# Design review: a helical minibinder against a Deefgea DUF4234 domain-containing protein

The target is the DUF4234 domain-containing protein from Deefgea.

Target sequence: MDRKEIITLMKSQSTWRLYFFSMFSLGIYTAYYIQQQSQKLAQIPNMPPISSNFINSTIAAYGLGAAFTVASFFVPPEHTINLTSTAFALISNVMALLWAFQMRQRLNTRLELSPKYADWFHGGWTFLFTALYINYKINQLHADQDLGIAS

Starting binder sequence: DPEAFFLYLFYYALQFILVFKYFKLAKKYKKDGSEETKEEMKETLREMAITKKLHFKAGFAML

Predicted structure:
Amino acid sequence: MDRKEIITLMKSQSTWRLYFFSMFSLGIYTAYYIQQQSQKLAQIPNMPPISSNFINSTIAAYGLGAAFTVASFFVPPEHTINLTSTAFALISNVMALLWAFQMRQRLNTRLELSPKYADWFHGGWTFLFTALYINYKINQLHADQDLGIAS
Amino acid sequence: DPEAFFLYLFYYALQFILVFKYFKLAKKYKKDGSEETKEEMKETLREMAITKKLHFKAGFAML
Repeated sequence: MDRKEIITLMKSQSTWRLYFFSMFSLGIYTAYYIQQQSQKLAQIPNMPPISSNFINSTIAAYGLGAAFTVASFFVPPEHTINLTSTAFALISNVMALLWAFQMRQRLNTRLELSPKYADWFHGGWTFLFTALYINYKINQLHADQDLGIAS
Repeated sequence: DPEAFFLYLFYYALQFILVFKYFKLAKKYKKDGSEETKEEMKETLREMAITKKLHFKAGFAML
């Protein structure tokens, strides 16, 4: 499976759409994106897959975080549900961060990307924007190969 | 919007700080059982609720 086929497989959606739906789904759409992209990754030969236990746990953390956040709107602010909702939201974001670095490592290695060139997945942006940066970078690589710019 | 992005990161970091503060207070409450510590725990929960709302508003402002 060559570079062009991998980038075309991983291409999903505009980063704005991903952010918008994630915002209005209280993060659940991000969990869906993580699952979808991890399933695509498993189709690539000689690519280390992301653990199904990790992906399922990420979905559960996002789901519980969203459910408790909705529940927190119906209780006084000093209720312990606010701790639970905050804790699961933070856990899910840490899991998304870990997922984003796993994706960064796999794609940089498989596509032989180097910090010398603009097509490398940057660690700082991965830390700040997690799944949004991963999607943004895949879109950039896809657009570059359509225009014949990347080498 | 740079202001919204800074507030997003600030309120995100503040949520981590408040969770750690709550667990530190909970550990202290197990030792002393004081009503002062219990009230500090409740105030910390109120601060989490406010910070969560501000974090969400900052995220929405980035749209």

The complexes and every effect on binding described here were computed by a structure prediction model; none was measured in a laboratory.

## Phenylalanine 16 to glutamine with phenylalanine 56 to glutamine

Let's talk about phenylalanine 16 to glutamine and phenylalanine 56 to glutamine, made together on the starting design: the pair was predicted to hurt binding to the target badly. In the starting design, binder Phe16, on the first helix, lay against the target's Leu90 and Val94, while Phe56, on the second helix, lay against the target's Leu26. With both glutamines in place, the model could not settle on a reliable placement for either residue. A likely reason is that polar amides are poor substitutes for aromatic rings among greasy target side chains. The two substitutions were not separated, so the blame cannot be divided. The starting design remained the reference.

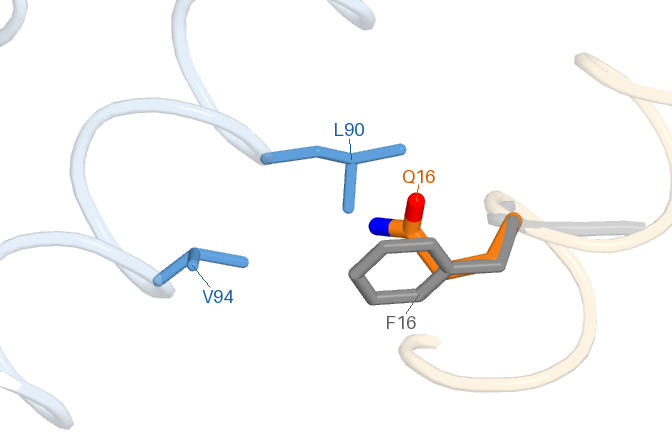
Phenylalanine 16 to glutamine, with the old side chain in gray, the new one in orange and target residues Leu90 and Val94 in blue; the variant is laid onto the earlier design's pose. Dashes in these pictures mark polar contacts in a single prediction; the text follows the consensus of the predictions, so the two can differ.

## Phenylalanine 5 to leucine with phenylalanine 56 to aspartate

In comparison to the reference, the binder carrying phenylalanine 5 to leucine and phenylalanine 56 to aspartate showed a predicted loss of affinity for the target. Binder Phe5, near the start of the first helix, had rested on the target's Phe129, and Phe56 on the target's Leu26. Neither replacement was placed with confidence. Aspartate probably suited its site poorly, since it put a negative charge where the neighboring target residue was hydrophobic. Leucine at position 5 was a milder change, but its own effect was not isolated. Neither substitution was kept.

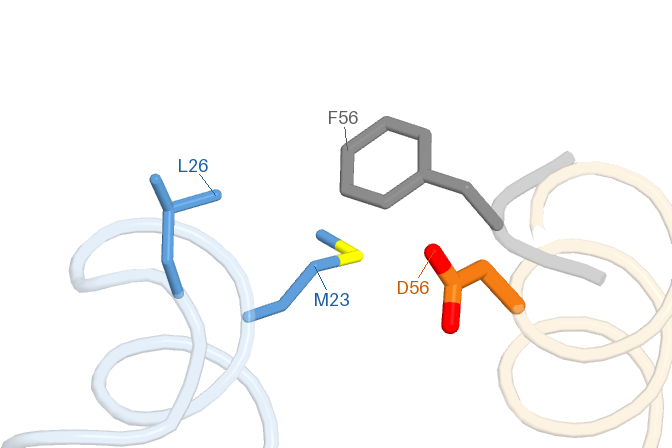
Phenylalanine 56 to aspartate, shown with target residues Met23 and Leu26.

## Phenylalanine 56 to leucine

Phenylalanine 56 to leucine in the binder was expected to raise affinity for the target, and by a large margin. It was made alone, so the predicted gain belongs to this substitution. The contacts do not readily explain it: Phe56 had packed against the target's Leu26, whereas Leu56 made only light contact with the target's Met23, Leu26 and Phe73. One possible reading is that a smaller side chain, still hydrophobic, suited this spot better than a bulky ring. Leu56 was carried forward, and this candidate became the new reference.

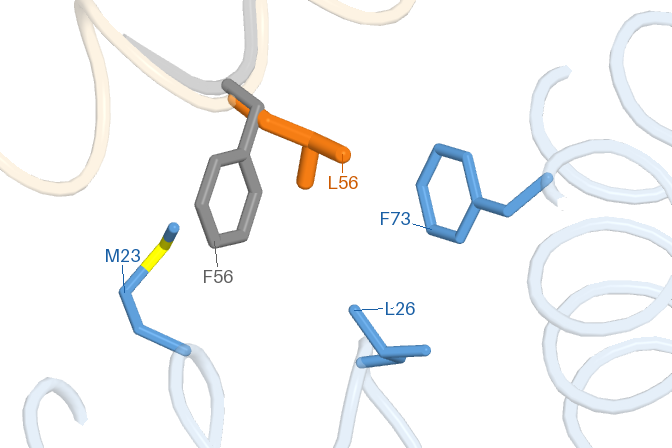
Phenylalanine 56 to leucine, shown with target residues Met23, Leu26 and Phe73.

## Phenylalanine 60 to methionine

With phenylalanine 60 to methionine, the binder's engagement with the target was predicted to be impaired. Position 60 sits near the end of the second helix, where Phe60 packed against the target's Met23 and Phe24. Met60 touched the same two residues, so the contact list alone does not account for the decline. The substitution kept a hydrophobic side chain but removed an aromatic ring, which may be what mattered beside the target's own Phe24. The reference kept Phe60.

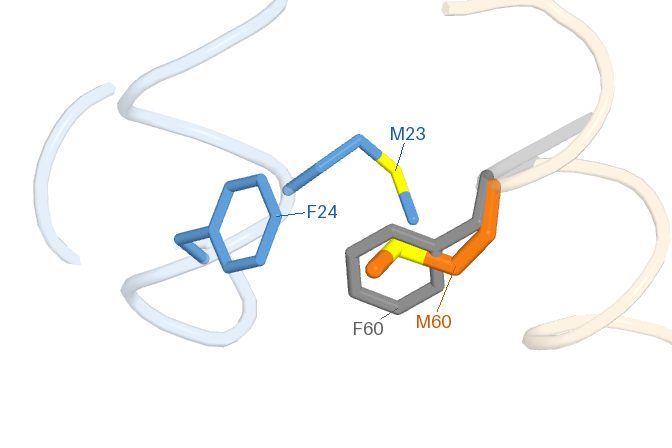
Phenylalanine 60 to methionine, shown with target residues Met23 and Phe24.

## Leucine 9 to phenylalanine with leucine 45 to isoleucine

The variant with leucine 9 to phenylalanine and leucine 45 to isoleucine was a keeper, predicted to bind the target better. On the first helix, Leu9 had made no steady contact with the target; Phe9 packed against the target's Leu128 and Phe129. On the second helix, Ile45 kept the contacts of Leu45 with the target's Glu78, Thr80 and Leu83. The new aromatic contact is a plausible source of the gain, but the two substitutions were tested only as a pair. Nearby contacts also shifted, with binder Phe23 losing its hold on the target's Leu83. Both substitutions entered the reference.

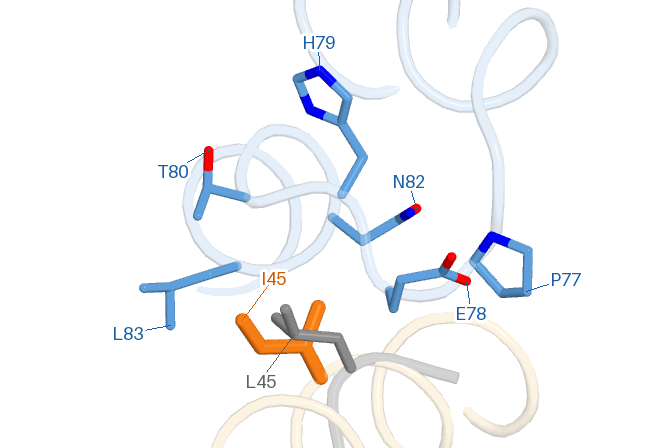
Leucine 45 to isoleucine, shown with target residues Pro77, Glu78, His79, Thr80, Asn82 and Leu83.

## Leucine 56 to threonine

Let's talk about leucine 56 to threonine, which was predicted to hurt binding to the target. In the reference, Leu56 lightly touched the target's Met23, Leu26, Thr69 and Phe73; Thr56 kept only a slight contact with Met23. Threonine is smaller and more polar, which probably made it a weaker partner for this largely hydrophobic patch. Contacts were also lost elsewhere, including those of binder Phe9 with the target's Phe129 and binder Met62 with the target's Tyr19. Leu56 stayed in the reference.

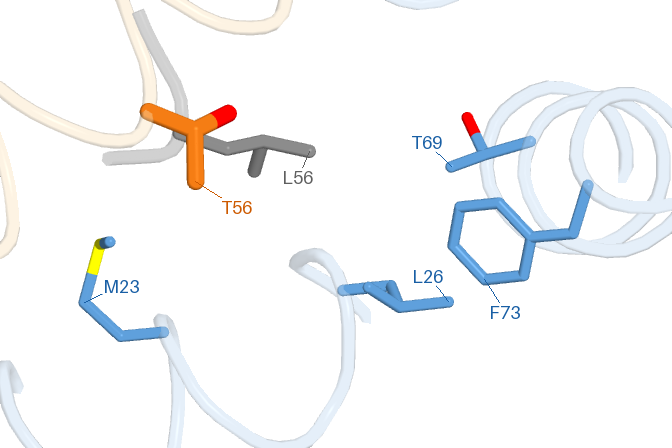
Leucine 56 to threonine, shown with target residues Met23, Leu26, Thr69 and Phe73.

## Isoleucine 45 to valine with methionine 62 to isoleucine

In comparison to the reference, the binder carrying isoleucine 45 to valine and methionine 62 to isoleucine showed essentially no change in predicted affinity for the target. Val45 packed against the target's Glu78 and Asn82, where Ile45 had met Glu78, Thr80 and Leu83. At the end of the second helix, Ile62 still packed against the target's Tyr19, as Met62 had. The salt bridge between binder Arg46 and the target's Glu78 disappeared from the model, yet the prediction barely moved. All these replacements were hydrophobic, which may be why they were tolerated. The reference was left unchanged.

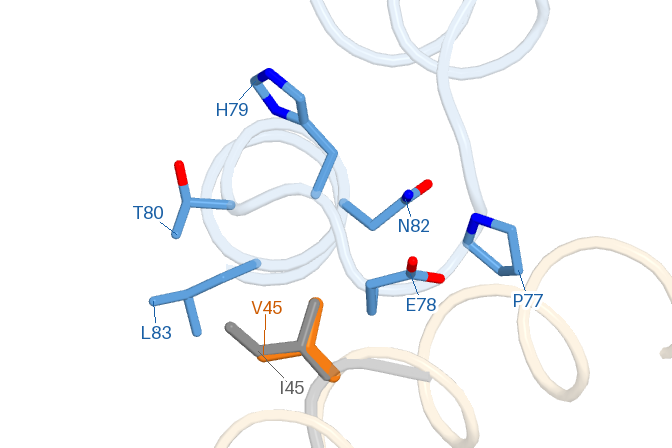
Isoleucine 45 to valine, shown with target residues Pro77, Glu78, His79, Thr80, Asn82 and Leu83.

## Lysine 53 to aspartate with phenylalanine 60 to tyrosine

Lysine 53 to aspartate and phenylalanine 60 to tyrosine in the binder were together expected to lower affinity for the target severely. Position 53, on the second helix, made no steady contact with the target before or after its charge was reversed. Tyr60 still packed against the target's Met23 and Phe24 and added a hydrogen bond to the backbone of Met23. That extra bond did not rescue the candidate. The contacts do not reveal which substitution did the damage, and neither was adopted.

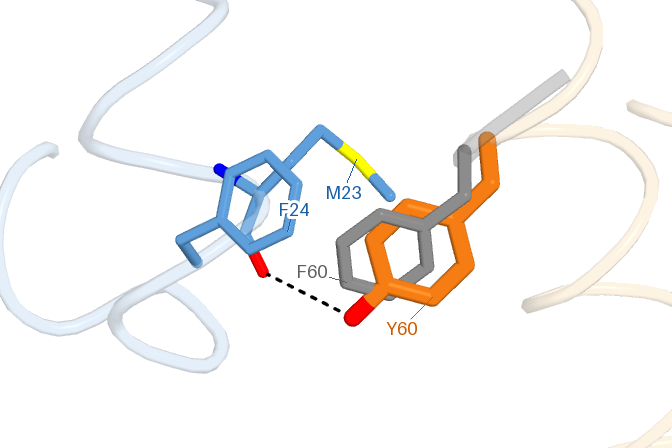
Phenylalanine 60 to tyrosine, shown with target residues Met23 and Phe24.

## Lysine 42 to alanine

With lysine 42 to alanine, the binder's engagement with the target was predicted to be preserved. Lys42, at the start of the second helix, had only grazed the target's Glu78, and Ala42 did the same. Lysine and glutamate carry opposite charges, but the model showed no salt bridge between them, so there was probably little to lose. Lys42 remained in the reference.

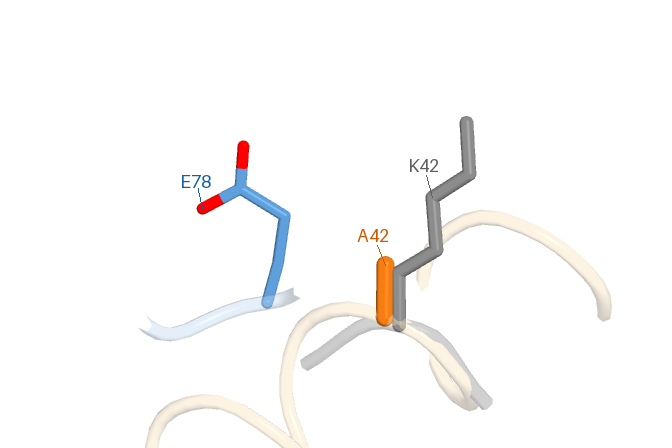
Lysine 42 to alanine, shown with target residue Glu78.

## Tyrosine 12 to leucine with phenylalanine 16 to tyrosine

The variant with tyrosine 12 to leucine and phenylalanine 16 to tyrosine was a keeper, with better predicted binding to the target. These positions are neighbors on the first helix. Tyr12 had packed against the target's Leu90 and Asn93; Leu12 retained only Asn93. Tyr16 kept the packing of Phe16 against the target's Leu90 and Val94, and added hydrogen bonds to Asn93 and to the backbone of Leu90. Tyrosine's mix of ring and hydroxyl offers a plausible reason for the gain, though the pair was never split. Both substitutions joined the reference.

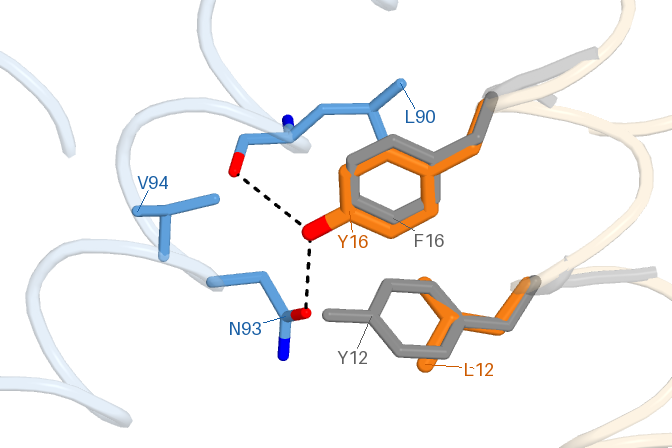
Tyrosine 12 to leucine and phenylalanine 16 to tyrosine, shown with target residues Leu90, Asn93 and Val94.

## Leucine 63 to isoleucine

Let's talk about leucine 63 to isoleucine, which was predicted to make almost no difference to binding. Leu63, the binder's last residue, packed against the target's Trp16, Tyr19, Phe20 and Phe24. Ile63 gave up Trp16, picked up Met23 and kept the other three. The two side chains are similar in size and equally greasy, which fits the flat result. Leu63 stayed.

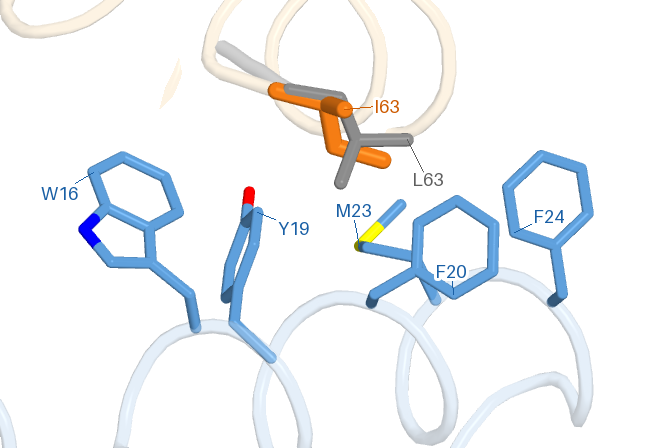
Leucine 63 to isoleucine, shown with target residues Trp16, Tyr19, Phe20, Met23 and Phe24.

## Tyrosine 22 to proline with alanine 49 to glycine

In comparison to the reference, the binder carrying tyrosine 22 to proline and alanine 49 to glycine showed a large predicted loss of affinity for the target. Tyr22, on the first helix, had packed against the target's Leu83, and Ala49, on the second, against the target's Pro77 and Asn82. Neither new residue could be placed reliably. Proline and glycine both tend to disfavor helices, so the binder's own fold may have suffered along with its contacts. The pair was not separated, and the reference stood.

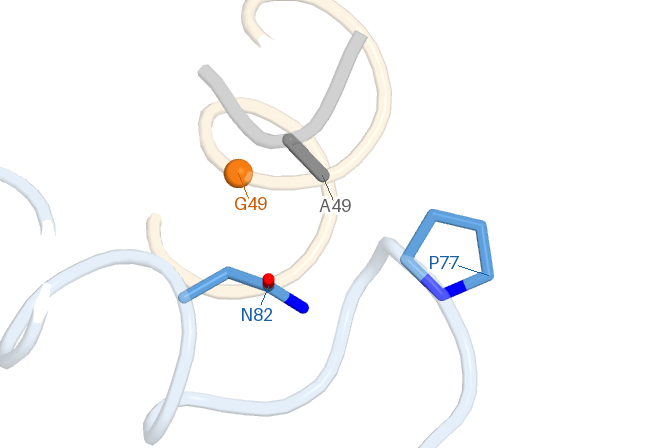
Alanine 49 to glycine, shown with target residues Pro77 and Asn82; the variant is laid onto the earlier design's pose.

## Leucine 56 to alanine with leucine 63 to threonine

Leucine 56 to alanine and leucine 63 to threonine in the binder were expected to lower affinity for the target sharply. Ala56 lost the light contacts Leu56 had made with the target's Met23, Leu26, Thr69 and Phe73. Thr63 still packed against the target's Tyr19 and Phe20 but no longer reached Trp16 or Phe24. Binder Lys52 gained a hydrogen bond to the target's Thr69, which did not compensate. Less hydrophobic surface at both positions is the likely problem, with the shares unknown. Both leucines were retained.

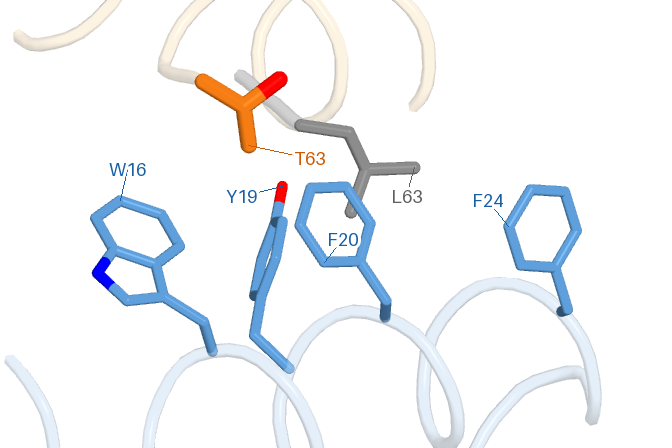
Leucine 63 to threonine, shown with target residues Trp16, Tyr19, Phe20 and Phe24.

## Tyrosine 16 to glutamine with lysine 52 to glutamine

With tyrosine 16 to glutamine and lysine 52 to glutamine, the binder's engagement with the target was predicted to be severely impaired. Gln16 kept only a faint contact with the target's Leu90, losing Tyr16's hydrogen bonds and its packing against Val94. Gln52, on the second helix, preserved the hydrogen bond Lys52 had made to the target's Ser85. That makes the loss of the aromatic ring at position 16 the more likely cause, although the pair leaves room for doubt. Tyr16 and Lys52 stayed.

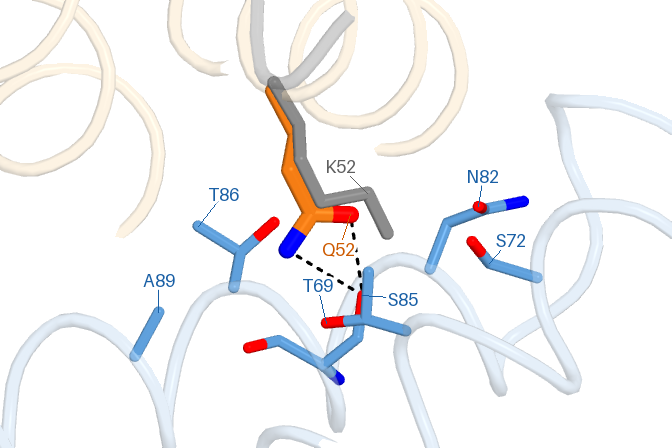
Lysine 52 to glutamine, shown with target residues Thr69, Ser72, Asn82, Ser85, Thr86 and Ala89.

## Leucine 12 to alanine with isoleucine 45 to methionine

The variant with leucine 12 to alanine and isoleucine 45 to methionine was dropped, as its predicted binding to the target was far worse. Ala12 lost Leu12's contact with the target's Asn93. Met45 did the opposite, keeping the target's Glu78, Thr80 and Leu83 and adding His79 and Asn82. More contacts at position 45 therefore did not mean a better candidate. Alanine's small side chain may have left too little at position 12, but the pair does not prove it. The reference was unchanged.

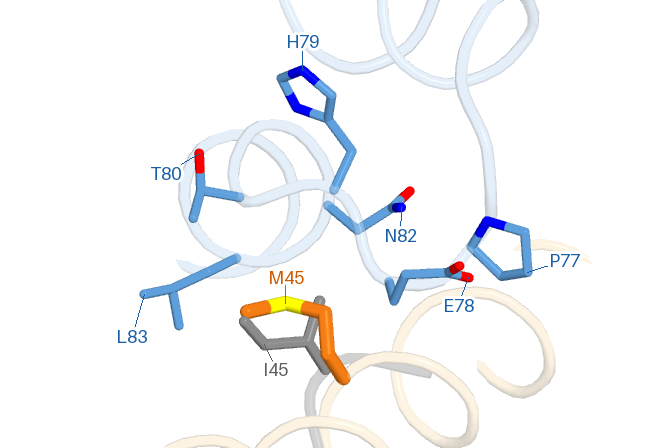
Isoleucine 45 to methionine, shown with target residues Pro77, Glu78, His79, Thr80, Asn82 and Leu83.

## Isoleucine 45 to valine

Let's talk about isoleucine 45 to valine, this time on its own: it was predicted to leave binding to the target about the same. Val45 kept the target's Glu78 but lost Thr80 and Leu83, while binder Arg46 gained packing against Glu78. Valine is only slightly smaller than isoleucine and just as hydrophobic, which fits the small effect. Ile45 remained.

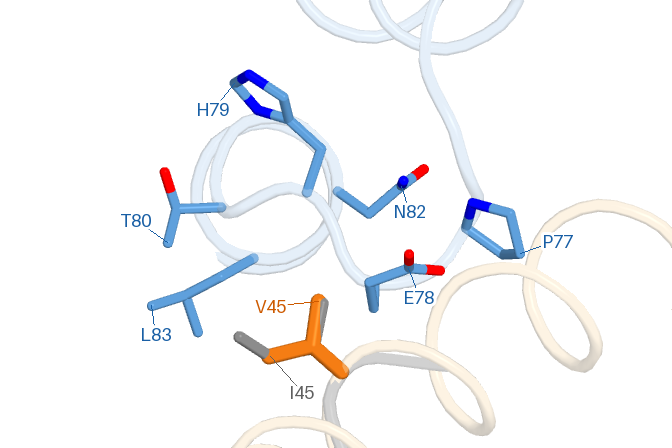
Isoleucine 45 to valine, shown with target residues Pro77, Glu78, His79, Thr80, Asn82 and Leu83.

## Methionine 62 to leucine

In comparison to the reference, the binder carrying methionine 62 to leucine showed no meaningful change in predicted affinity for the target. Both side chains packed against the target's Tyr19. The site seems to accept either hydrophobic shape, and Met62 was kept.

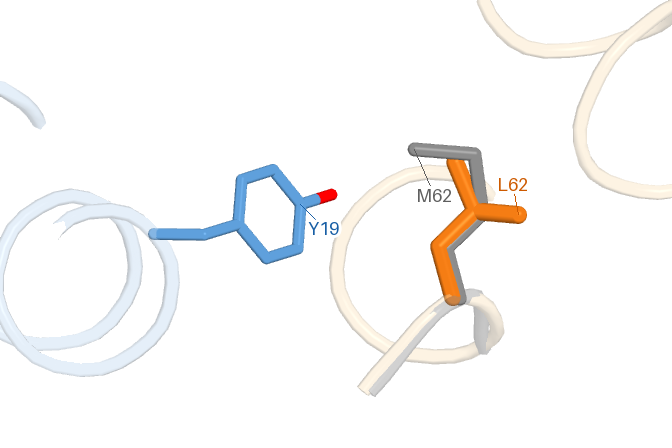
Methionine 62 to leucine, shown with target residue Tyr19.

## Phenylalanine 9 to glycine with methionine 48 to leucine

Phenylalanine 9 to glycine and methionine 48 to leucine in the binder were expected to lower affinity for the target greatly. Gly9 lost the packing of Phe9 against the target's Leu128 and Phe129. Leu48, on the second helix, kept Met48's contacts with the target's Leu83 and Thr86. The missing side chain at position 9 is therefore the likelier culprit, though the two were not tested apart. Neither substitution was carried forward.

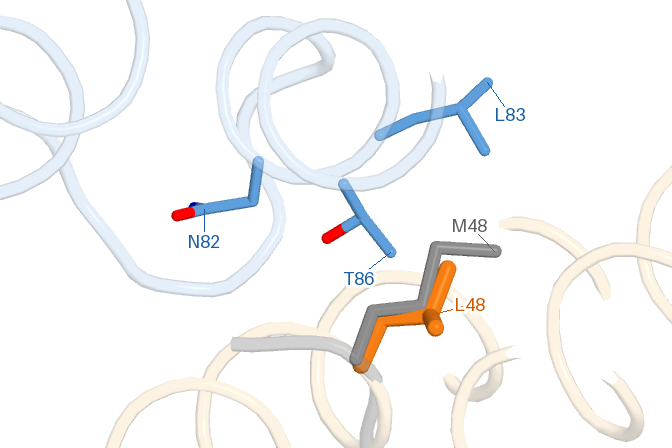
Methionine 48 to leucine, shown with target residues Asn82, Leu83 and Thr86.

## The best design

The best design was the reference set by tyrosine 12 to leucine with phenylalanine 16 to tyrosine. It also carried leucine 9 to phenylalanine, leucine 45 to isoleucine and phenylalanine 56 to leucine, and was predicted to bind far better than the starting design.

Best binder sequence: DPEAFFLYFFYLALQYILVFKYFKLAKKYKKDGSEETKEEMKETIREMAITKKLHLKAGFAML

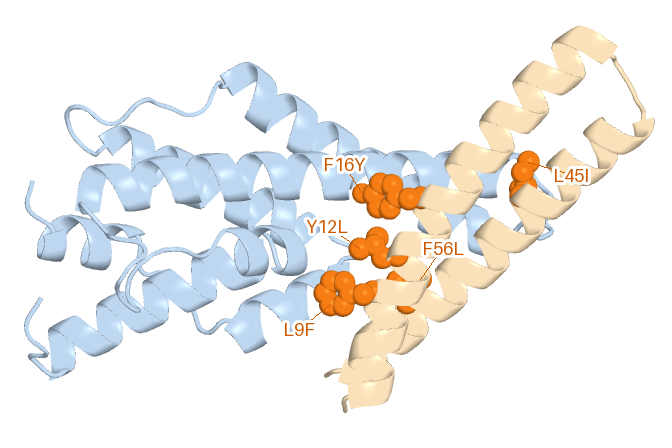
The whole complex, with the target in pale blue, the binder in pale orange and the side chains that differ from the starting design as orange spheres.

## What this target wants from a binder

The predictions favored two helices presenting a mostly hydrophobic face. On the first, position 16 wanted an aromatic side chain: tyrosine came with a gain, while glutamine appeared only in candidates that fared far worse. Phenylalanine at position 9 and leucine at position 12 also came with gains, but each arrived in a pair, so their separate worth remains uncertain.

On the second helix, position 56 gave the clearest lesson. Leucine did better than phenylalanine and better than threonine in single substitutions, and candidates with glutamine, aspartate or alanine there also fell behind. Position 60 favored phenylalanine over methionine; tyrosine there was tested only beside a charge reversal. Positions 45, 62 and 63 were more forgiving, provided the side chain stayed hydrophobic: isoleucine or valine at 45, methionine or leucine at 62, leucine or isoleucine at 63.

The predictions advise against placing polar or charged groups in the greasy contacts at 16 and 56, and against trimming those contacts away. Proline and glycine within the helices look risky, though they were tried only in combination. Extra contacts or hydrogen bonds were no guarantee of a better prediction, so a new contact is best weighed against what the substitution removes.